# A minibinder for a Chloroflexota DNA-binding response regulator

Target sequence: MKSMAAILVIDDQIEHLQAVQMLLEAEGYRVTLCTSASEALTILETEPINLILADVAMPQMNGYQLLETIRRRVEWTGIPLVYLTGRALDSDIRFGKALGADDYLTKPIQPEDLLAVVEGKLRRYAQLLQQTPAVQPTSVEQLLQLGPLLIDPERHRAWIHEEELMLSAREFTLLTCLVRQAGRVMSARELVRITHKLDLDDTDEARELVRPLVRTLRQKLNLSPGQPGSIETVRGLGYRMLEVPPL

Starting binder: SLSQFVSDLFREMEEELKGLSEELKRILKEEGKDDEDGEYFREWVVRERRPELSREVFRKIQERMEREANQ

Predicted starting complex, target first:
């Protein structure tokens, strides 16, 4: 199955969201909508997103606060973000660019301009992903490798059998953690602290939060039980990634 | 009933969308559905692969929202 580029659209006005959704879906994109910055952050933790369209003016957390939050996370900092704004004042543009926005579109938005920016940002993002590590690997010593698995923590990218994995932020964090601790049993509480940033006392609650992440990650890895890089459940204790035997 | 979104669209683009509006109204009547939030229209545009229509609808919505913001 060909994967469709996934676009997150953030606007507190439902009519704007629905119009953008219609436009982008007709062009073949997968679209996720949300009406608040906090909902957007939850979606980013749980879904692979390739581009963000965000209204600057939102009542609870404006789009600049959202951008600052996204850019602090290494797993999200590479995702292109385009602001939709009702104002083209130099101060708004300069302020957003200082925070790391990739582009702006001024309302009323022409559909051709929106589609051109989306296509261009997605193309550059895809090119960037394909060029690493063949063109400019960070460093062999900085990459994590375990059997067929290769992880670049700095660029938030992972491959299995040389094909790139499309992981959510939480899935990537879980994978990276398990690879770094390969062979060690990681408890559900330890994993939830890392993946959900929660310090739970209740072991059963922690298991319920991490179980679907492990299930989805196993499906995406698609490894046979017992292979290096597969995830083993250690009953009553937690999860362990199986190591590569000595070469 | 057709949603405000679809009704506003057809009012603003009546000549360009007249045939499609009639087709959509016929489909909704035959299925006994009410497209209050424009969800059926949106899915129909995607299913029928009408990107040129989606662009015109989007443009009209943006123009209306700009007029309302300047009131």
């Amino acid at each position: 199955m060909k994967s469709m580029a996934a676009i997150l659209v953030i606007d507190d006005q439902i009519e704007h969201l629905q119009a953008v959704q219609m436009l982008l879906e007709a062009e073949g994109y997968r679209v996720t909508l949300c009406t608040s910055a906090s909902e957007a952050l939850t979606i980013l933790e749980t879904e692979p997103i390739n581009l963000i369209l965000a209204d600057v003016a939102m009542p609870q957390m404006n789009g600049y606060q959202l951008l600052e939050t996204i850019r602090r996370r290494v797993e999200w900092t590479g995702i292109p973000l385009v602001y939709l704004t009702g104002r083209a004042l130099d101060s708004d543009i300069r302020f957003g660019k200082a925070l790391g926005a990739d582009d702006y579109l001024t309302k009323p938005i022409q559909p051709e301009d929106l589609l051109a920016v989306v296509e261009g940002k997605l193309r550059r993002y895809a090119q960037l992903l394909q060029q690493t590590p063949a063109v400019q690997p960070t460093s062999v010593e900085q990459l994590l490798q375990l059997g067929p698995l290769l992880i670049d923590p700095e660029r938030h990218r992972a491959w299995i059998h040389e094909e790139e994995l499309m992981l959510s932020a939480r899935e990537f964090t879980l994978l990276t953690c398990l690879v770094r601790q390969a062979g060690r049993v990681m408890s559900a509480r330890e994993l939830v602290r890392i993946t959900h940033k929660l310090d739970l006392d209740d072991t059963d609650e922690a298991r319920e939060l991490v179980r679907p992440l492990v299930r989805t990650l196993r499906q995406k890895l698609n490894l046979s039980p017992g292979q290096p890089g597969s995830i083993e459940t250690v009953r009553g204790l937690g999860y362990r990634m199986l190591e590569v035997p000595p070469l | 009933s057709l949603s405000q979104f679809v009704s506003d669209l057809f009012r603003e683009m009546e000549e360009e969308l007249k045939g499609l509006s009639e087709e959509l109204k016929r489909i909704l009547k035959e299925e006994g559905k009410d497209d209050e939030d424009g969800e059926y229209f949106r899915e129909w545009v995607v299913r029928e692969r009408r990107p040129e229509l989606s662009r015109e609808v989007f443009r009209k919505i943006q123009e209306r929202m700009e007029r309302e913001a300047n009131q």

Every structure and binding outcome here is a computed prediction, not a measurement.

## Along the binder's second helix

The p.Arg55Trp, p.Glu66Arg variant's predicted affinity is lower than that of its parent, the starting design. Binder Arg55 forms a salt bridge with target Glu27 and lies against Leu23, Pro111 and Leu115, while binder Glu66 rests on target Pro108. The variant cannot be placed reliably. Tryptophan cannot pair with a carboxylate, which may matter, but either mutation could be responsible.

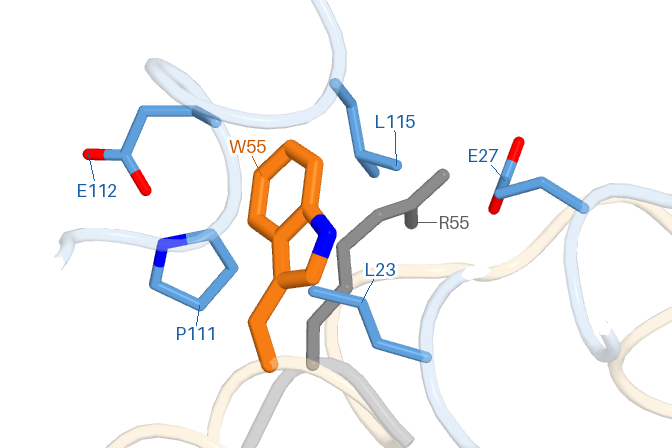
Position 55 in p.Arg55Trp, with the old side chain gray, the new one orange, and target residues including Leu23, Glu27 and Pro111 blue. Dashes in these pictures mark polar contacts in a single prediction; a bond that most other predictions lack is treated as absent in the text.

Computed against the parent, p.Arg42Leu with p.Val57Phe is about flat for binding. Both original side chains touch target Met22. The variant's position on the target is uncertain, so we cannot tell whether the nonpolar replacements do likewise. The parent stays.

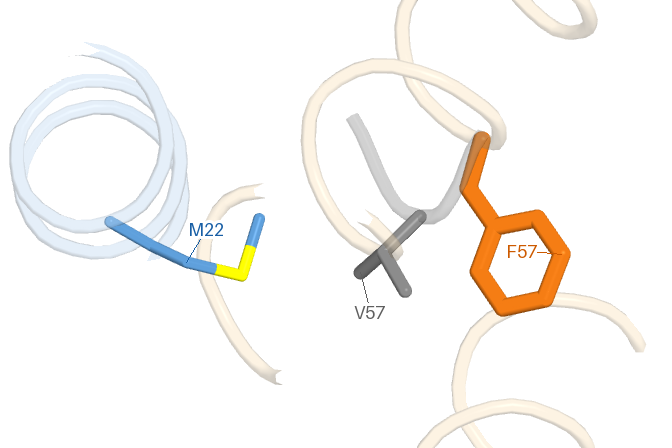
Target Met22 and p.Val57Phe, with the variant laid onto the parent's pose.

In silico, p.Tyr40Trp with p.Glu66Asp looks like an upgrade, and it becomes the parent. Neither aromatic at binder position 40 holds a steady contact, and the shorter Asp66 still rests on target Pro108. Elsewhere, binder Arg42 gains a salt bridge to target Glu25 as binder Val46 leaves it. The mutated residues' own contacts don't explain the gain.

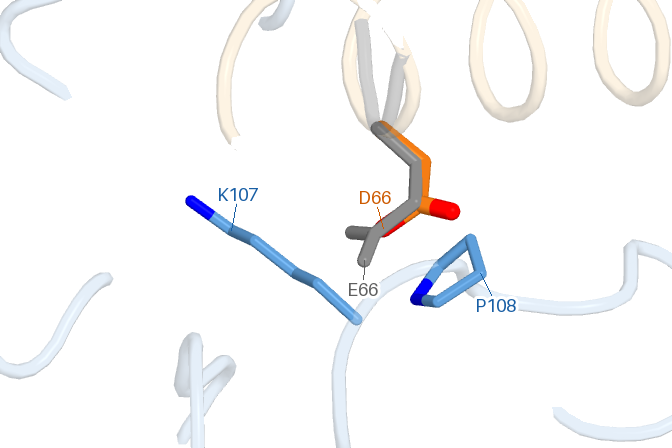
The p.Glu66Asp site beside target Lys107 and Pro108.

## Target Glu27 and the nonpolar patch

The p.Glu31Lys, p.Pro51Lys variant is predicted to perform far better than the parent, and both mutations carry forward. Binder position 31 has no steady contact either way. Pro51 only grazes target Ala26 and Glu27, whereas Lys51 lies against Glu27. A positive side chain suits that acidic neighbor, and removing proline may regularize the helix, though neither mutation is tested alone.

The pose also shifts. On the binder's first helix, Leu2 and Val6 now meet target Glu15, and Phe10 meets Gln18. Binder Phe41 and Arg42 leave target Met22, and Arg42 also leaves Gln21.

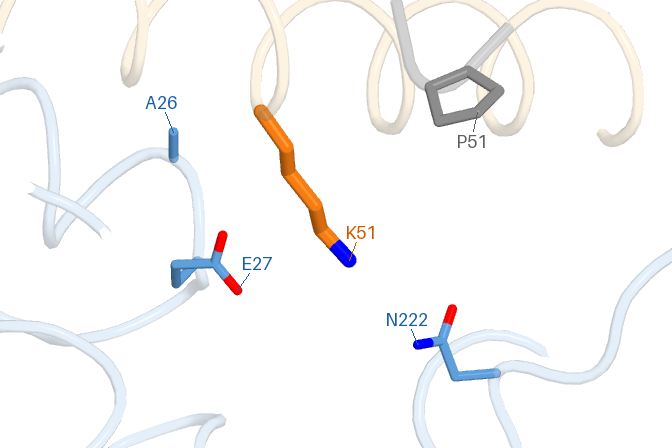
Target Ala26, Glu27 and Asn222 around p.Pro51Lys, with the old binder laid onto the new pose.

With p.Phe58Ile and p.Met65Ser, predicted affinity falls far below the new parent's. Binder Phe58 sits on a nonpolar patch formed by target Ala19, Val20, Leu23, Ile109, Pro111 and Leu114, and binder Met65 covers target Gln13 and His16. No dependable pose emerges. Both replacements are smaller, so lost packing is a plausible cause.

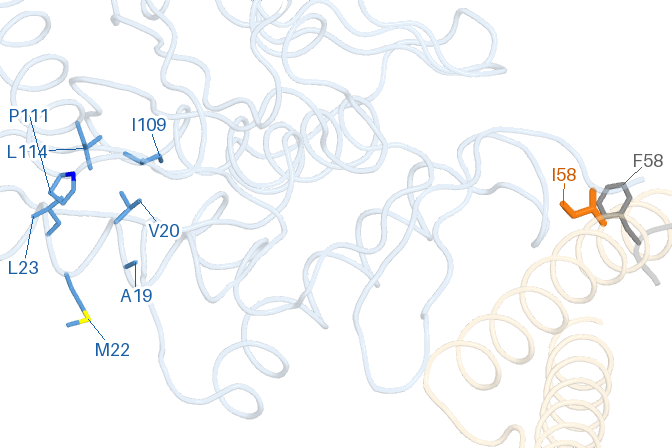
The p.Phe58Ile site among target Ala19, Val20, Leu23, Ile109 and Pro111.

The computed outcome for p.Val6Thr with p.Phe58Met is strongly negative for binding. Binder Val6 normally leans on target Glu15, and threonine makes it more polar. Methionine keeps position 58 hydrophobic, yet the binder again finds no settled position. I suspect a flexible chain substitutes poorly for a broad ring, although Thr6 may contribute.

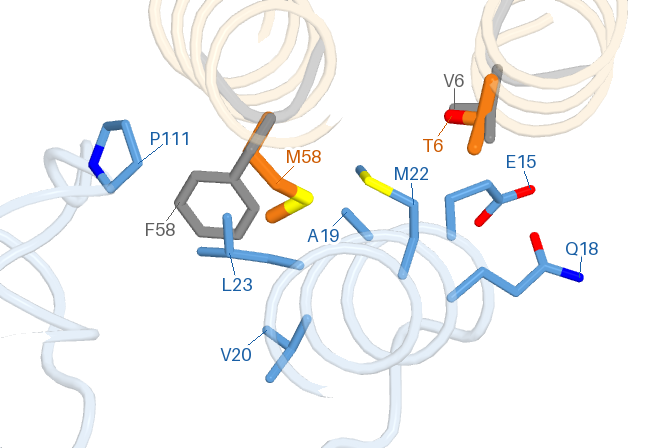
Target Glu15, Ala19, Leu23 and Pro111 around p.Phe58Met and p.Val6Thr, with the variant laid onto the parent's pose.

## The first helix and the flanking contacts

Checked in silico, p.Phe10Ile with p.Lys51Arg looks like a wash, so the parent stands. Binder Phe10 touches target Gln18 and Met22, while Ile10 keeps only Met22. Arg51 adds a salt bridge to target Glu27, but binder Glu39 loses its bridge to target Arg215. These changes may offset one another.

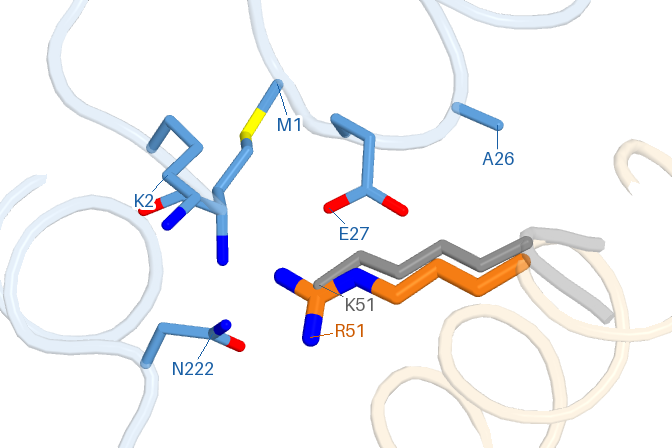
The p.Lys51Arg site near target Ala26, Glu27 and Asn222.

The p.Phe10Gly, p.Asp66Tyr variant performs worse than the parent in the prediction. Binder Gly10 loses target Gln18 and scarcely reaches Met22. Tyr66 extends from target Pro108 to Lys107, and binder Arg55 picks up target Leu23. Glycine removes a side chain and tends to destabilize helices, which probably outweighs the added contacts.

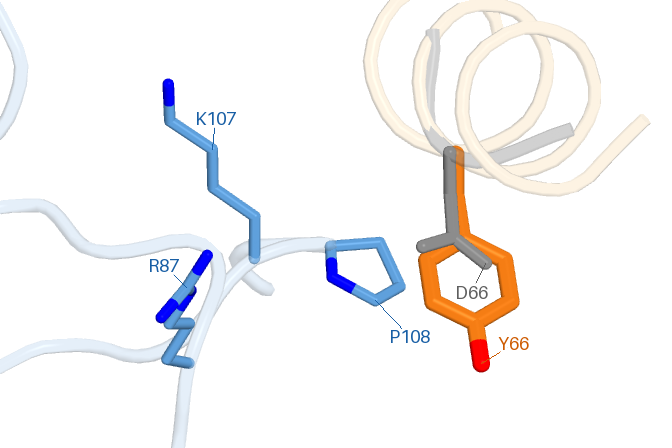
The p.Asp66Tyr site with target Arg87, Lys107 and Pro108.

For p.Trp40Gln with p.Lys51Asp, modelled affinity is far lower than the parent's. In the parent's shifted pose, binder Trp40 lies against target Arg218 and Gln219. Glutamine gives up that aromatic surface, and aspartate puts a negative charge where Lys51 meets target Glu27. Either could be costly, and the variant's placement is too uncertain to separate them.

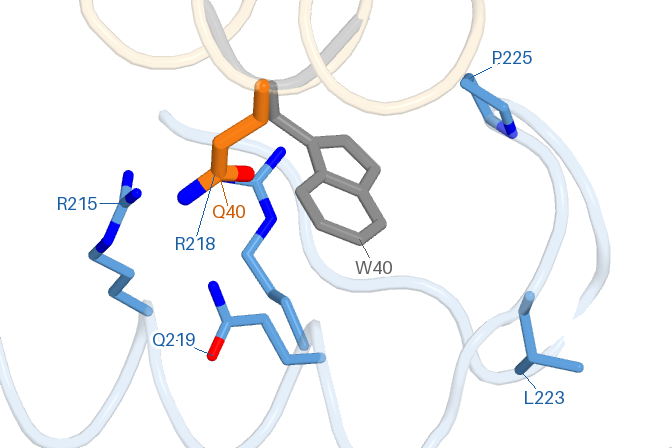
Target Arg215, Arg218 and Gln219 around p.Trp40Gln, with the variant laid onto the parent's pose.

## Salt bridges and hydrogen bonds

Computed against the parent, p.Glu39Asp with p.Arg59Met is negative for binding. Binder Asp39, presumably too short, loses the salt bridge to target Arg215. Met59 keeps Arg59's contact with target Pro111 but neither its hydrogen bond to Gln110 nor its salt bridge to Glu112.

The effects spread: binder Asp37 approaches the like-charged target Glu232, and binder Glu36, Arg55 and Phe58 lose target Arg211, Leu115 and Leu114, respectively.

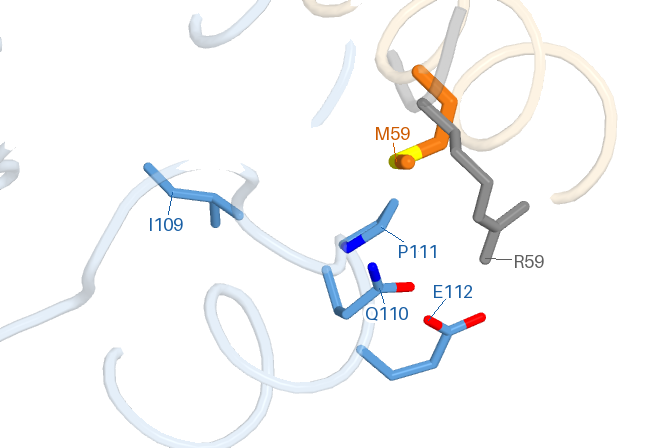
The p.Arg59Met site beside target Gln110, Pro111 and Glu112.

In silico, p.Phe41Leu with p.Arg55Glu looks like a large downgrade. Binder Leu41 touches target Pro225 as Phe41 does, and binder Arg47 gains a hydrogen bond to target Asn222. Glu55 still lies on target Pro111 and Leu115, but trades the salt bridge for a negative charge close to Glu27 and Glu112. With the packing retained, repulsion is the likeliest explanation.

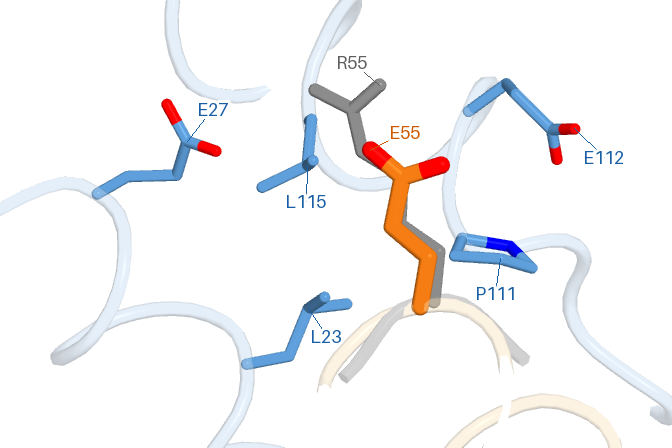
The p.Arg55Glu site among target Glu27, Pro111, Glu112 and Leu115.

The p.Ser3Phe, p.Gln62Met variant is predicted to perform on par with the parent and is not kept. Binder position 3 only brushes target Glu15 with either side chain. Gln62 hydrogen-bonds to target His16 and the Ile109 backbone and touches Pro108, whereas Met62 simply rests against His16 and Ile109. Those hydrogen bonds seem dispensable here, perhaps because nonpolar contact compensates.

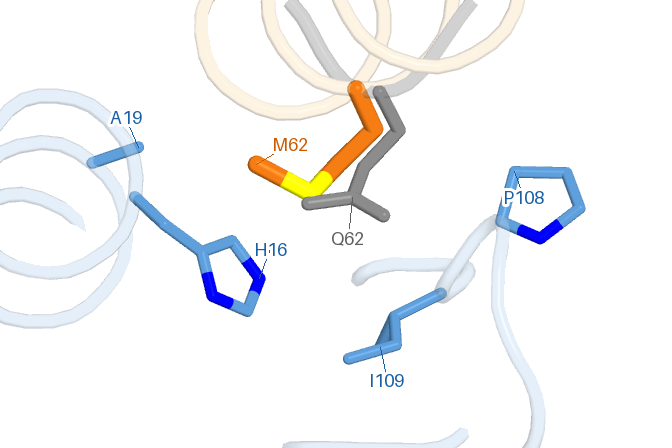
The p.Gln62Met site with target His16, Pro108 and Ile109.

## The nonpolar patch and the periphery

Predicted affinity for p.Glu36Phe with p.Phe58Ser is far below the parent's. Binder Glu36 lies against target Arg211 and Tyr239 and hydrogen-bonds to the latter, which a phenylalanine side chain cannot do. Serine is small and polar, an unlikely match for the patch beneath position 58. The model cannot dock this variant with confidence, and both mutations may share the blame.

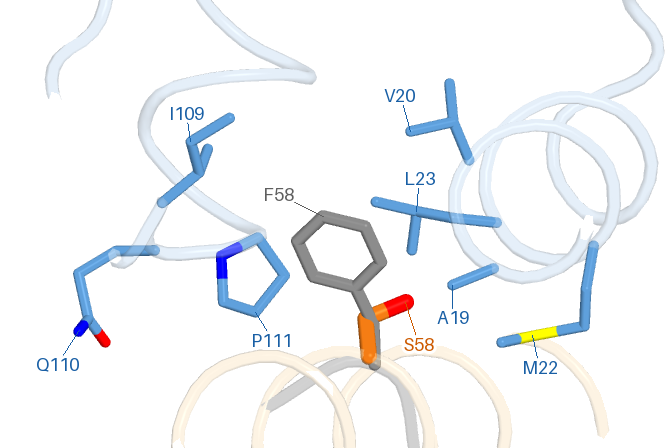
Target Ala19, Leu23, Ile109 and Pro111 around p.Phe58Ser, with the variant laid onto the parent's pose.

The calculation for p.Phe58Tyr with p.Arg59Met comes out negative for binding. Binder Tyr58 keeps all of phenylalanine's contacts and adds a hydrogen bond to the backbone of target Ile109. Met59 touches target Gln110 and Pro111 but again forfeits arginine's polar interactions, while binder Arg55 loses target Leu115 and binder Gln62 loses its packing against Ile109. Both variants carrying Met59 fall behind, so the loss may lie there rather than with tyrosine.

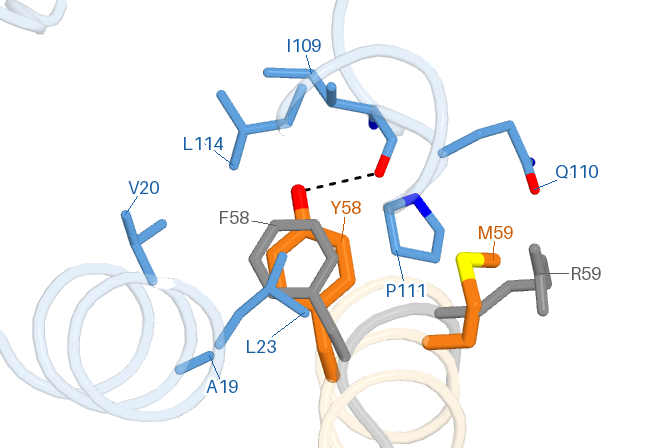
The p.Phe58Tyr and p.Arg59Met sites against target Leu23, Ile109, Gln110 and Pro111.

Modelled together, p.Gly32Glu and p.Lys33Leu look like an even trade, leaving the parent in place. In the binder's loop, Gly32 makes a backbone hydrogen bond to target Arg235. Glu32 only skims that arginine despite its complementary charge, and position 33 makes glancing contact as lysine or leucine. This edge seems tolerant.

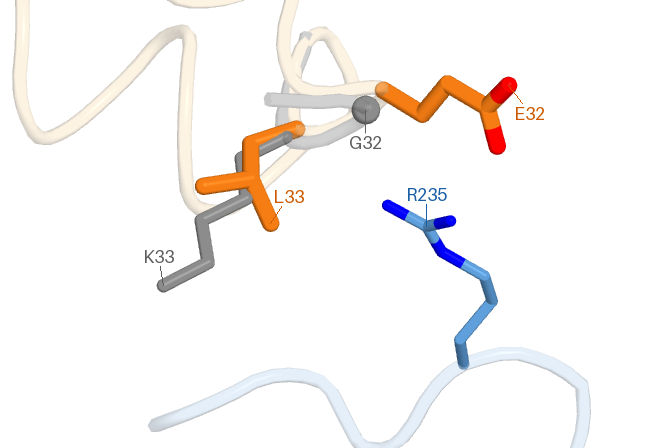
The p.Gly32Glu and p.Lys33Leu sites next to target Arg235.

The p.Phe10Trp, p.Arg50Lys variant is expected to perform worse than the parent. Binder Trp10 keeps target Met22 but loses Gln18, Lys50 largely withdraws from Arg50's contact with target Ala26, and binder Glu36 loses target Arg211. Ile10 also gives up Gln18 with no net penalty, so tryptophan's bulk or the change at position 50 may matter more.

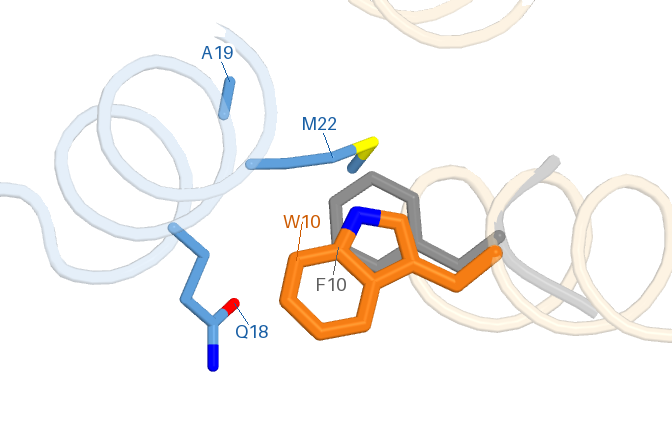
The p.Phe10Trp site with target Gln18, Ala19 and Met22.

## What this target wants

The best design carries p.Glu31Lys, p.Tyr40Trp, p.Pro51Lys and p.Glu66Asp. It is predicted to bind far better than the starting design, with a confidently modelled interface.

Final binder: SLSQFVSDLFREMEEELKGLSEELKRILKEKGKDDEDGEWFREWVVRERRKELSREVFRKIQERMDREANQ

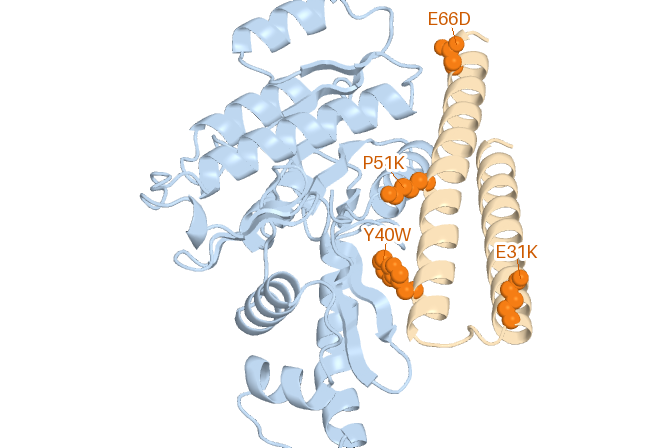
The whole final complex, with the target pale blue, the binder pale orange and side chains that differ from the start as orange spheres.

Mutations are always tested in pairs, so single-position preferences are inferences. The predictions favor an aromatic ring at binder position 58, over the target's nonpolar patch around Leu23, Ile109 and Pro111. Phenylalanine is the best supported, and tyrosine preserves the pose. Around it they favor positive charge: lysine or arginine at 51 and arginine at 55 facing target Glu27, and arginine at 59 facing target Gln110 and Glu112.

On the target's arginine-rich surface, the favored design pairs binder Asp35, Asp37 and Glu39 with Arg235, Arg218 and Arg215, respectively. It also sets binder Glu36 against target Tyr239 and binder Trp40 against target Arg218 and Gln219. Binder position 10 appears to suit phenylalanine or isoleucine against target Met22, while positions 3, 32, 33 and 62 look more forgiving.

The predictions argue against acidic residues at binder positions 51 and 55, non-aromatic residues at 58, losing the charge at 59, shortening Glu39, and either glycine or tryptophan at 10.